Student: The target is the THUMP domain of tRNA sulfurtransferase from Aliivibrio salmonicida: NQVLTAVTHTPGIHHTLEVKQTAFADMHDIYEQCLEMNREIIEGKTFCVRVKRRGTHPFTSIELERYVGGGLNQAVESAKVKLKNPDVTVKFEVENEKLNLVIAR

The starting design is a 78-residue minibinder: SLSSEEIFRYLMREVREIFRKNAGRSPEVIDRSIDDLLREIRQFREVRDVSAERDGNRWTIRLTDRDGVTWISELELN

Modelled complex:
């Protein structure tokens, strides 16, 4: 499992990553889980969605990125999609039947 | 009662403190301290399983709640 990176400032620790791993039913469920985690973080900001996908699924990485990015953009009126140099990058990985949501701090 | 997210945040706060207090000591000392902490974490009814694995100077901490949600942290000490 590839580890997604998040920053900590504890002395002596070089690097940390924190992830919430869940099951998912379909792209809509992935979107709903992403919205729950990221709504407050993207409010009033620009964002993009970056997806890593491993395994075989009835969707491609691009389809999932567009679905979730579009959904977040619609659900969070004050947030705006920006593909280059956004304020926030919403990252997640779909590995087989598992959804790995990176915990933003 | 505490949510699994709250328990995971407490766990990771304590793990970071173990690292801070034992900087420069052998990783086996850290392993034992983490094992003691995991024993405490297992007492929460909301926790189905909690574990730690080390590869060199990198630890992976996993906590699975009763709903099957798994919280994962990877830490590297240098």
């Amino acid at each position: 499992n590839q580890v997604l990176t998040a920053v900590t400032h504890t002395p002596g620790i070089h690097h940390t990553l924190e992830v919430k791993q869940t099951a998912f039913a379909d792209m809509h469920d992935i979107y709903e889980q992403c919205l729950e985690m990221n709504r407050e973080i993207i409010e009033g900001k620009t964002f993009c969605v970056r997806v890593k996908r491993r395994g075989t699924h009835p969707f491609t990485s691009i389809e999932l990125e567009r679905y979730v990015g579009g959904g977040l953009n619609q659900a969070v009126e004050s947030a705006k999609v920006k593909l280059k140099n956004p304020d926030v990058t919403v990252k997640f990985e779909v590995e087989n039947e598992k959804l790995n949501l990176v915990i933003a701090r | 009662s505490l949510s699994s997210e709250e328990i995971f945040r407490y766990l990771m706060r304590e793990v970071r403190e173990i690292f801070r207090k034992n900087a420069g000591r052998s990783p086996e000392v850290i392993d034992r301290s983490i094992d003691d902490l995991l024993r405490e974490i297992r007492q929460f009814r909301e926790v189905r399983d909690v574990s730690a694995e080390r590869d060199g100077n990198r630890w992976t901490i996993r906590l699975t709640d009763r709903d099957g949600v798994t919280w994962i942290s990877e830490l590297e000490l240098n």

Where do they meet?

Tutor: The site covers a target strand from His14 to Thr22, the loop from Thr10 to Ile13, and nearby Ile103 and Arg105. The binder's third strand pairs with that strand through backbone hydrogen bonds, while its first helix reaches target Ile13 and Glu18. Every structure and binding change here is a computational prediction, with nothing measured.

Student: Is binding diminished in the R16E variant?

Tutor: No, predicted binding is about the same. Arg16, on the binder's first helix, forms a salt bridge with target Glu18. Glutamate gives that up but still touches target Ile13 and hydrogen-bonds to His15. Binder Arg9 picks up the bridge to Glu18, which may compensate. The starting design remains the running best.

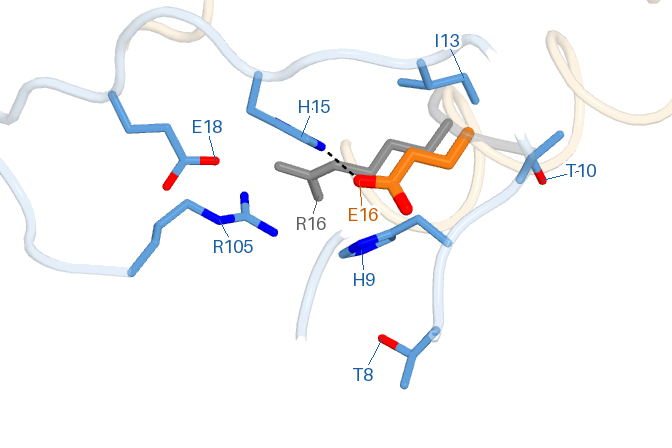
R16E near target Ile13, His15 and Glu18, with the old side chain gray, the new one orange and target residues blue. These views use one predicted model apiece and draw its polar contacts as dashes; the text follows the consensus of the predictions, so the two can differ.

Student: Does R9L disrupt association with the target?

Tutor: Yes, modelled association suffers, so the edit is dropped. Neither residue makes steady target contact from this helix position, though binder Arg16 loses its packing against target Ile13. The contacts offer no clear explanation.

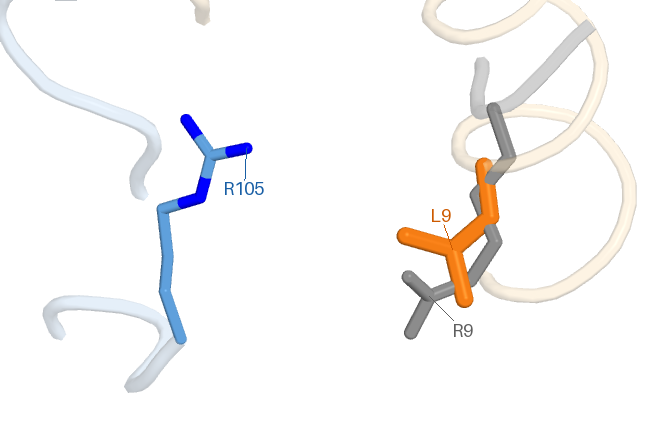
R9L with target Arg105.

Student: Do W71F and E74K together weaken binding?

Tutor: Yes, they are predicted to, and neither stays. Both lie on the pairing strand. Phe71 still rests against target Lys20 and Ile103, and Lys74 keeps the backbone bond to target Leu17. The smaller ring or the reversed charge could be responsible.

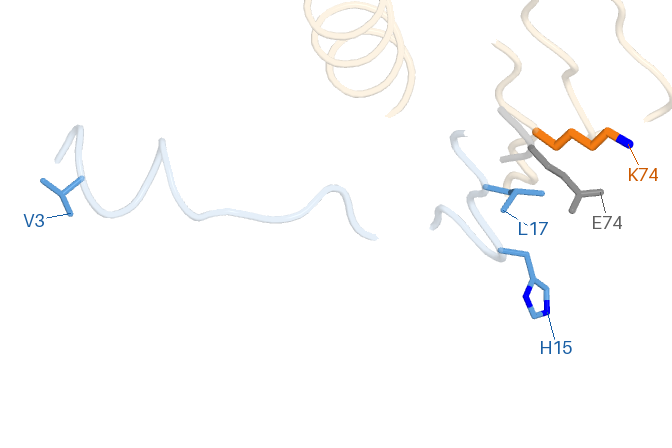
E74K with target Val3, His15 and Leu17.

Student: Suppose I introduce M12H. What happens to binding?

Tutor: Predicted binding stays put. Met12, on the binder's helix, has no steady target contact. Histidine packs against target Glu18 and hydrogen-bonds to it, but binder Arg16 loses its bridge there. One partner seems to replace another, and the running best is unchanged.

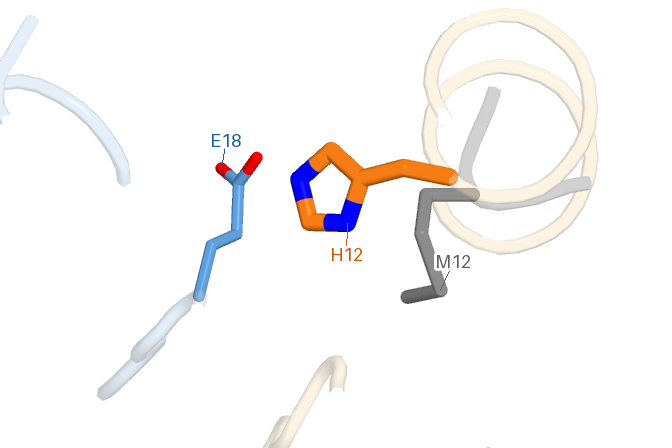
M12H with target Glu18.

Student: What happens to affinity with W71I and L77H?

Tutor: Computed affinity falls sharply, and both are discarded. Binder Trp71 had covered target Lys20 and Ile103, while Leu77 touched target Gly12. With hydrophobic contacts altered toward both ends of the strand, the binder has no reliable placement, and neither edit can be singled out.

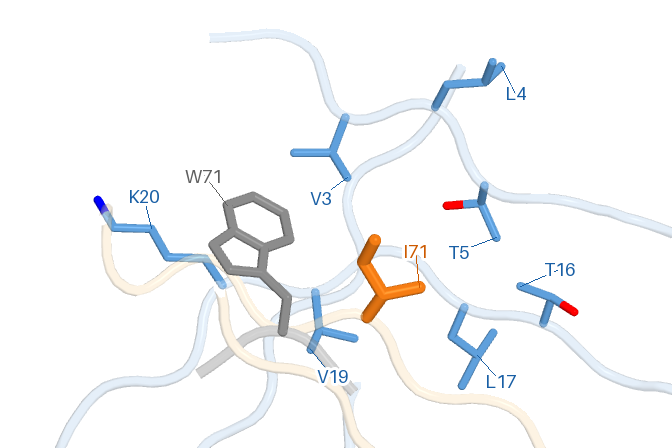
W71I with target Leu17, Val19 and Lys20.

Student: Is binding diminished in the E76Y variant?

Tutor: Yes, in the model, so Glu76 stays. Tyrosine preserves this strand position's backbone bond to target His14 and adds packing on His14 and Thr16. Extra contact need not help, and these contacts don't explain the decline.

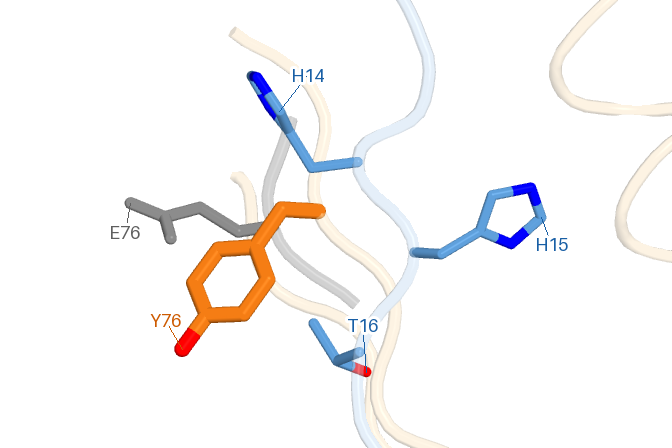
E76Y with target His14, His15 and Thr16.

Student: Does F19Y disrupt association?

Tutor: No, it is predicted to promote association and enters the running best. Either ring packs from the helix onto target Ile13. With tyrosine, binder Arg20 reaches target Pro11, Glu76 touches target His15, and Arg9 bridges to target Glu18, although Arg16 leaves Ile13. The hydroxyl may suit the polar backbone of the target loop, but it shows no hydrogen bond of its own.

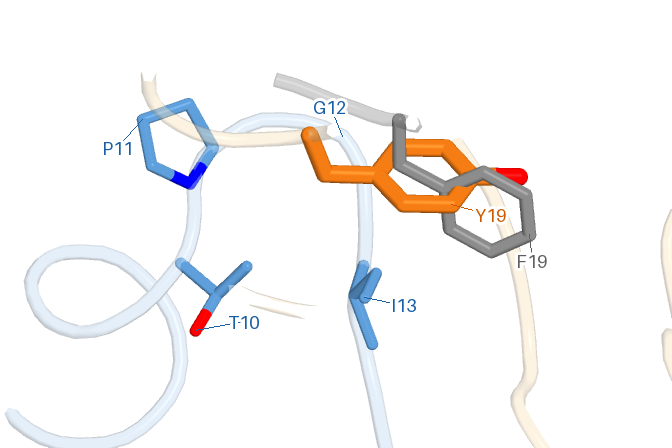
F19Y beside the target loop from Thr10 to Ile13.

Student: Does W71Q weaken binding?

Tutor: Yes, severely in the prediction, which no longer settles on a bound arrangement. Tryptophan's broad ring lies against target Ile103 and Lys20, whose long stem is nonpolar. Smaller, polar glutamine probably cannot replace that surface, so Trp71 stays.

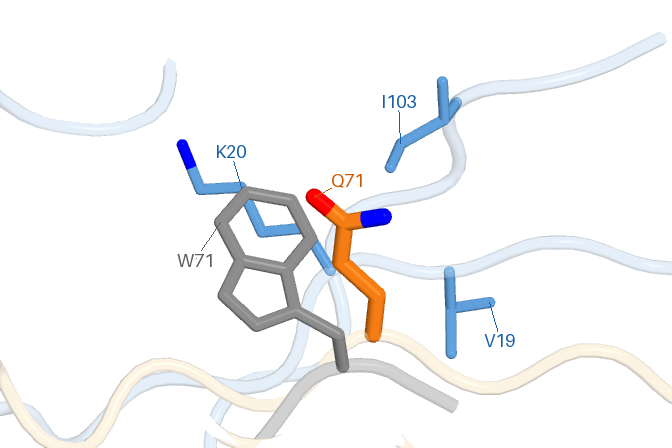
W71Q with target Val19, Lys20 and Ile103.

Student: Say I introduce S73A. What happens to binding?

Tutor: Predicted binding increases, and Ala73 joins Tyr19 in the running best. Both serine and alanine only graze target Leu17 and Glu18 from the middle of the strand. A few contacts elsewhere disappear, including binder Arg20 with target Pro11, so added packing is no explanation. Perhaps this spot shields a hydroxyl from water without offering it a partner.

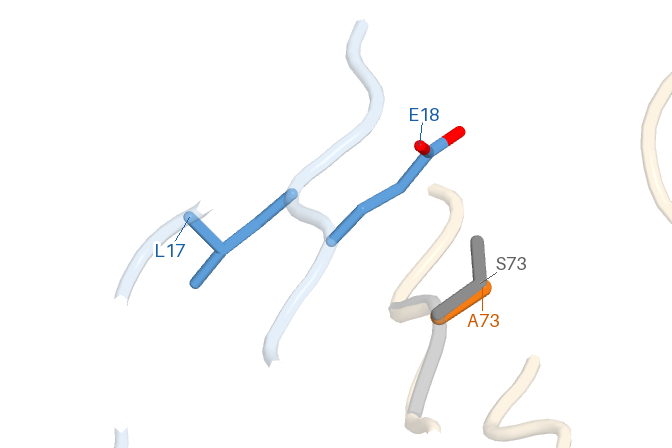
S73A with target Leu17 and Glu18.

Student: What happens to affinity with A73P and E74R?

Tutor: Modelled affinity drops steeply, leaving no dependable complex, and neither edit is kept. Binder Ala73 sat lightly against the target strand, and Glu74 bonded to target Leu17's backbone. Proline lacks an amide hydrogen and tends to distort strands, but the accompanying charge reversal may also matter.

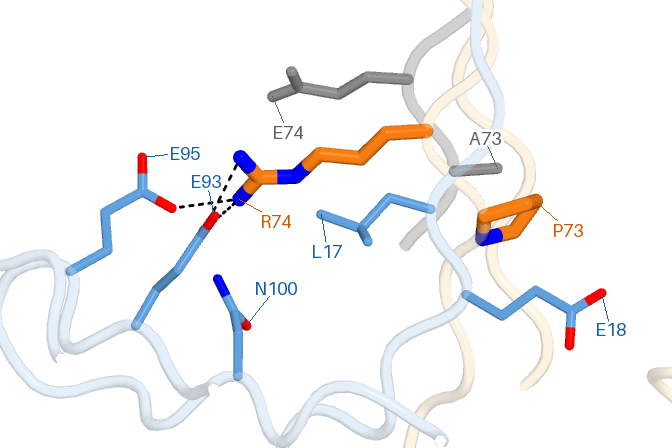
A73P and E74R with target Leu17, Glu18 and Glu95.

Student: Is binding diminished in the E76S variant?

Tutor: No, predicted binding is essentially undiminished, and the running best stands. Like glutamate, serine makes backbone bonds to target His14 and His15 and packs on His15. The charge appears dispensable here.

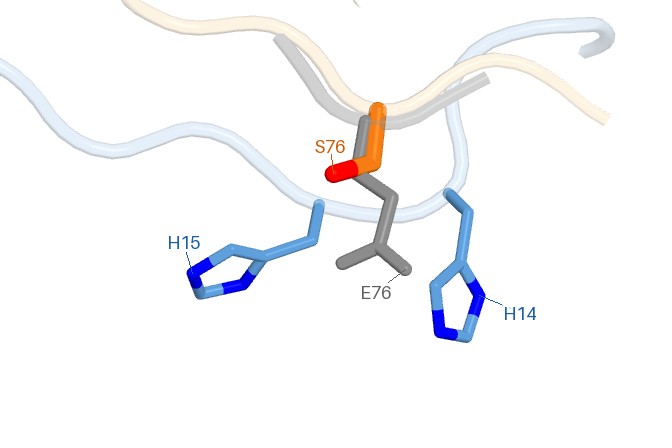
E76S with target His14 and His15.

Student: Does I72K disrupt association?

Tutor: Yes, computed association weakens, so Ile72 stays. The backbone bond to target Val19 survives, but the side chain's packing moves from target Gln21 to Val19. Binder Val69 loses target Thr22, and binder Arg9 comes close to the like-charged target Arg105. Branched, strand-favoring isoleucine may hold this stretch in place better.

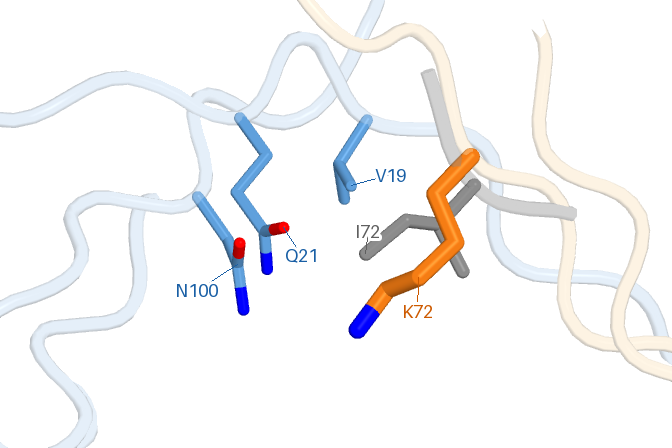
I72K with target Val19, Gln21 and Asn100.

Student: Do V69H and I72T weaken binding?

Tutor: Yes, greatly: the prediction cannot place the binder with confidence, and both are dropped. Binder Val69 had packed against target Lys20 and Thr22, and Ile72 against target Gln21. Making both more polar plausibly loosens this end of the pairing, though their shares are unknown.

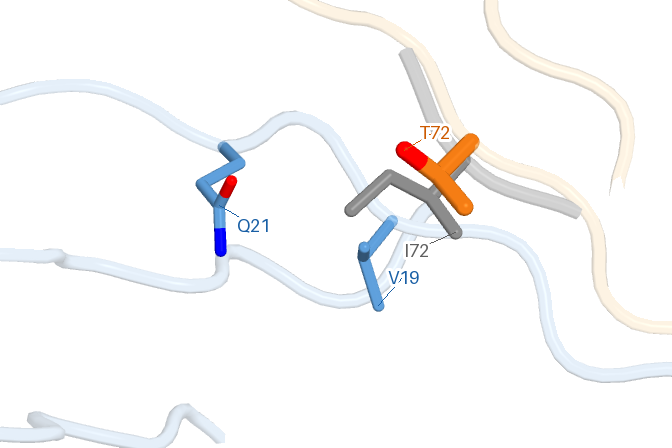
I72T with target Val19 and Gln21.

Student: If I introduce A73R, what happens to binding?

Tutor: Predicted binding decreases drastically, with no trustworthy docked structure, so alanine stays. Arginine might seem a natural partner for target Glu18, but where alanine just brushes that residue, there may be no room for a long side chain.

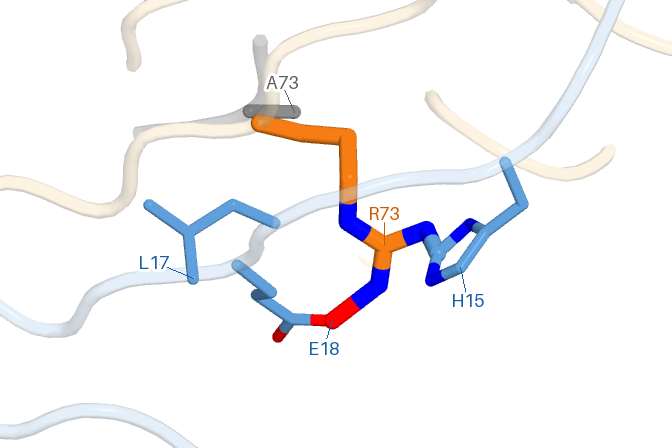
A73R with target His15, Leu17 and Glu18.

Student: What happens to affinity with Y19F?

Tutor: Expected affinity falls a long way, and Tyr19 is retained. Tyrosine now touches both target Gly12 and Ile13, whereas phenylalanine reaches only Ile13. Binder Glu76 also loses its packing on target His15. This reversal supports the idea that the hydroxyl helps seat the helix against the loop.

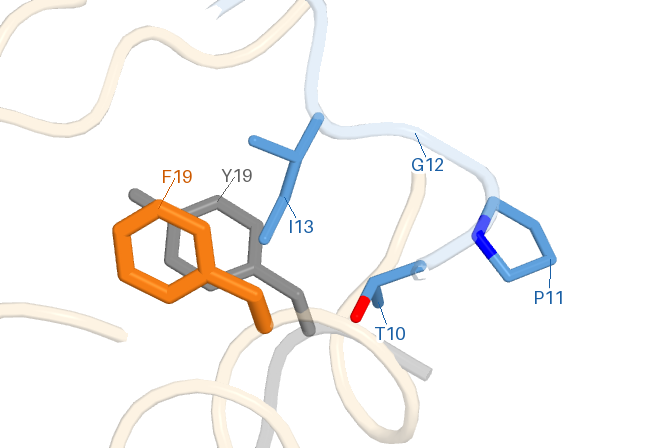
Y19F with target Pro11, Gly12 and Ile13.

Student: Is binding diminished with R16E and V69D combined?

Tutor: Yes, heavily in the model, and neither is carried forward. Binder Glu16 trades the bridge to target Glu18 for a hydrogen bond to His15. Asp69 gains a salt bridge with target Lys20 and a hydrogen bond to Thr22, but binder Glu76 loses its backbone bond to His15. R16E alone was neutral in an earlier design, which casts suspicion on aspartate, a poor strand former, without isolating it.

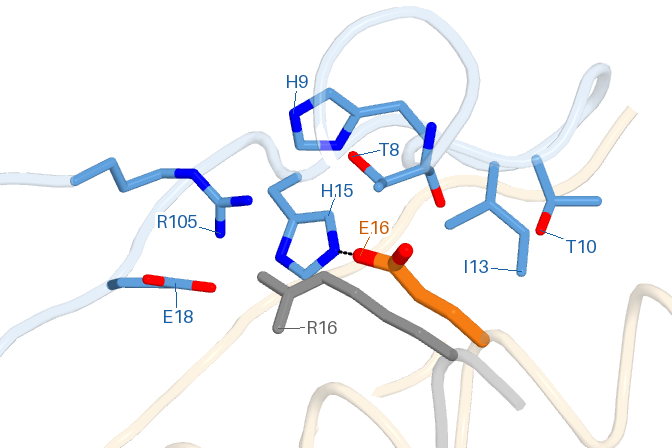
R16E with target Ile13, His15 and Glu18.

Student: Does A73E disrupt association?

Tutor: Yes, predicted association is badly disrupted, with no convincing bound position, so Ala73 stays. Glutamate would put a negative charge beside target Glu18. Since arginine fares poorly too, crowding is the likelier common cause.

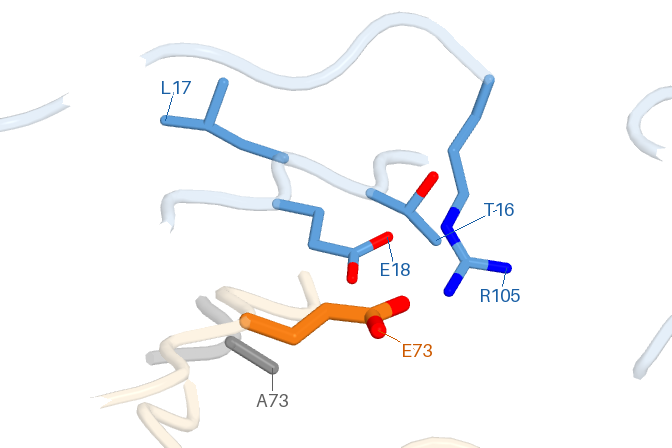
A73E with target Leu17, Glu18 and Arg105.

Student: Do F8H and T70I weaken binding?

Tutor: No, they are predicted to strengthen it, and both enter the running best. On the helix, Phe8 had packed against target Glu18, and histidine hydrogen-bonds to it instead. On the strand, Ile70 keeps threonine's backbone bond to target Gln21 and adds packing against that residue. Binder Arg16 also gains target Thr10, while Val69 loses target Thr22. Either edit could supply the benefit.

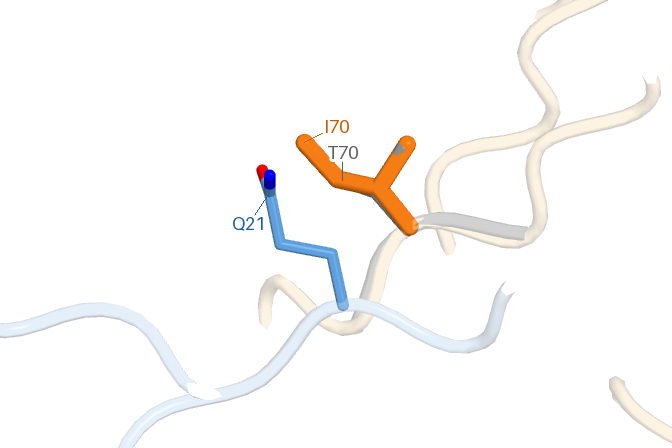
T70I with target Gln21.

Student: Suppose I introduce I70M and W71L. What happens to binding?

Tutor: Computed binding decreases markedly, and both are rejected. Met70 keeps the backbone bond to target Gln21 but loses the packing. Leu71 touches target Lys20 but no longer Ile103. A new bridge from binder Glu5 to Lys20 does not make up the difference. Hydrophobicity alone seems insufficient without the shape to match.

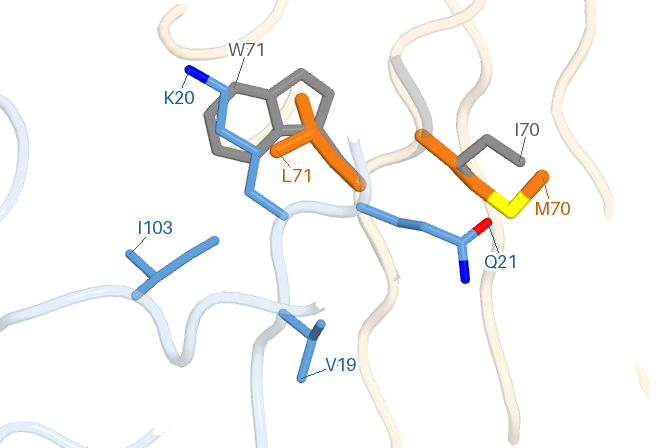
I70M and W71L with target Lys20, Gln21 and Ile103.

Student: Which design is best overall?

Tutor: The one carrying F8H, F19Y, T70I and S73A, whose predicted binding is far better than the starting design's: SLSSEEIHRYLMREVREIYRKNAGRSPEVIDRSIDDLLREIRQFREVRDVSAERDGNRWTIRLTDRDGVIWIAELELN

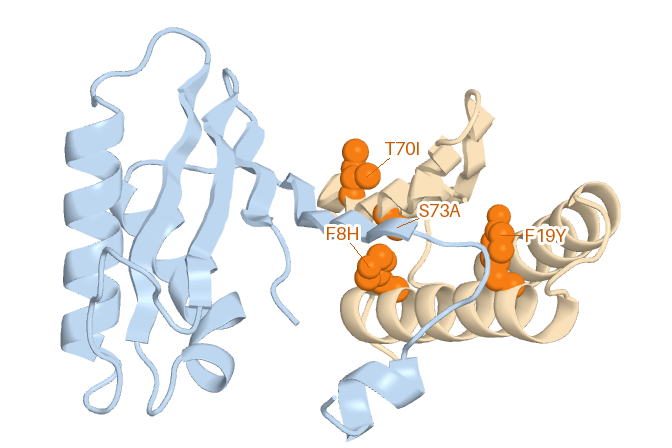
The final complex, with the target pale blue, the binder pale orange and side chains that differ from the start as orange spheres.

Student: What does this target want from a binder?

Tutor: The predictions favor a strand whose backbone pairs with the target through binder positions 70, 72, 74, 76 and 78. Along it, they favor Trp71's large ring over target Lys20 and Ile103, branched hydrophobic residues at 69, 70 and 72, and tiny alanine at 73. Position 76 accepts glutamate or serine. On the helix, they favor Tyr19 against target Gly12 and Ile13, with His8 and Arg16 as polar partners for target Glu18, although His8 and Ile70 are supported only as a pair.

They disfavor smaller residues at 71, long or charged ones at 73, lysine at 72, tyrosine at 76, leucine at 9 and removal of the hydroxyl at 19. A new salt bridge or added packing does not by itself promise better predicted binding.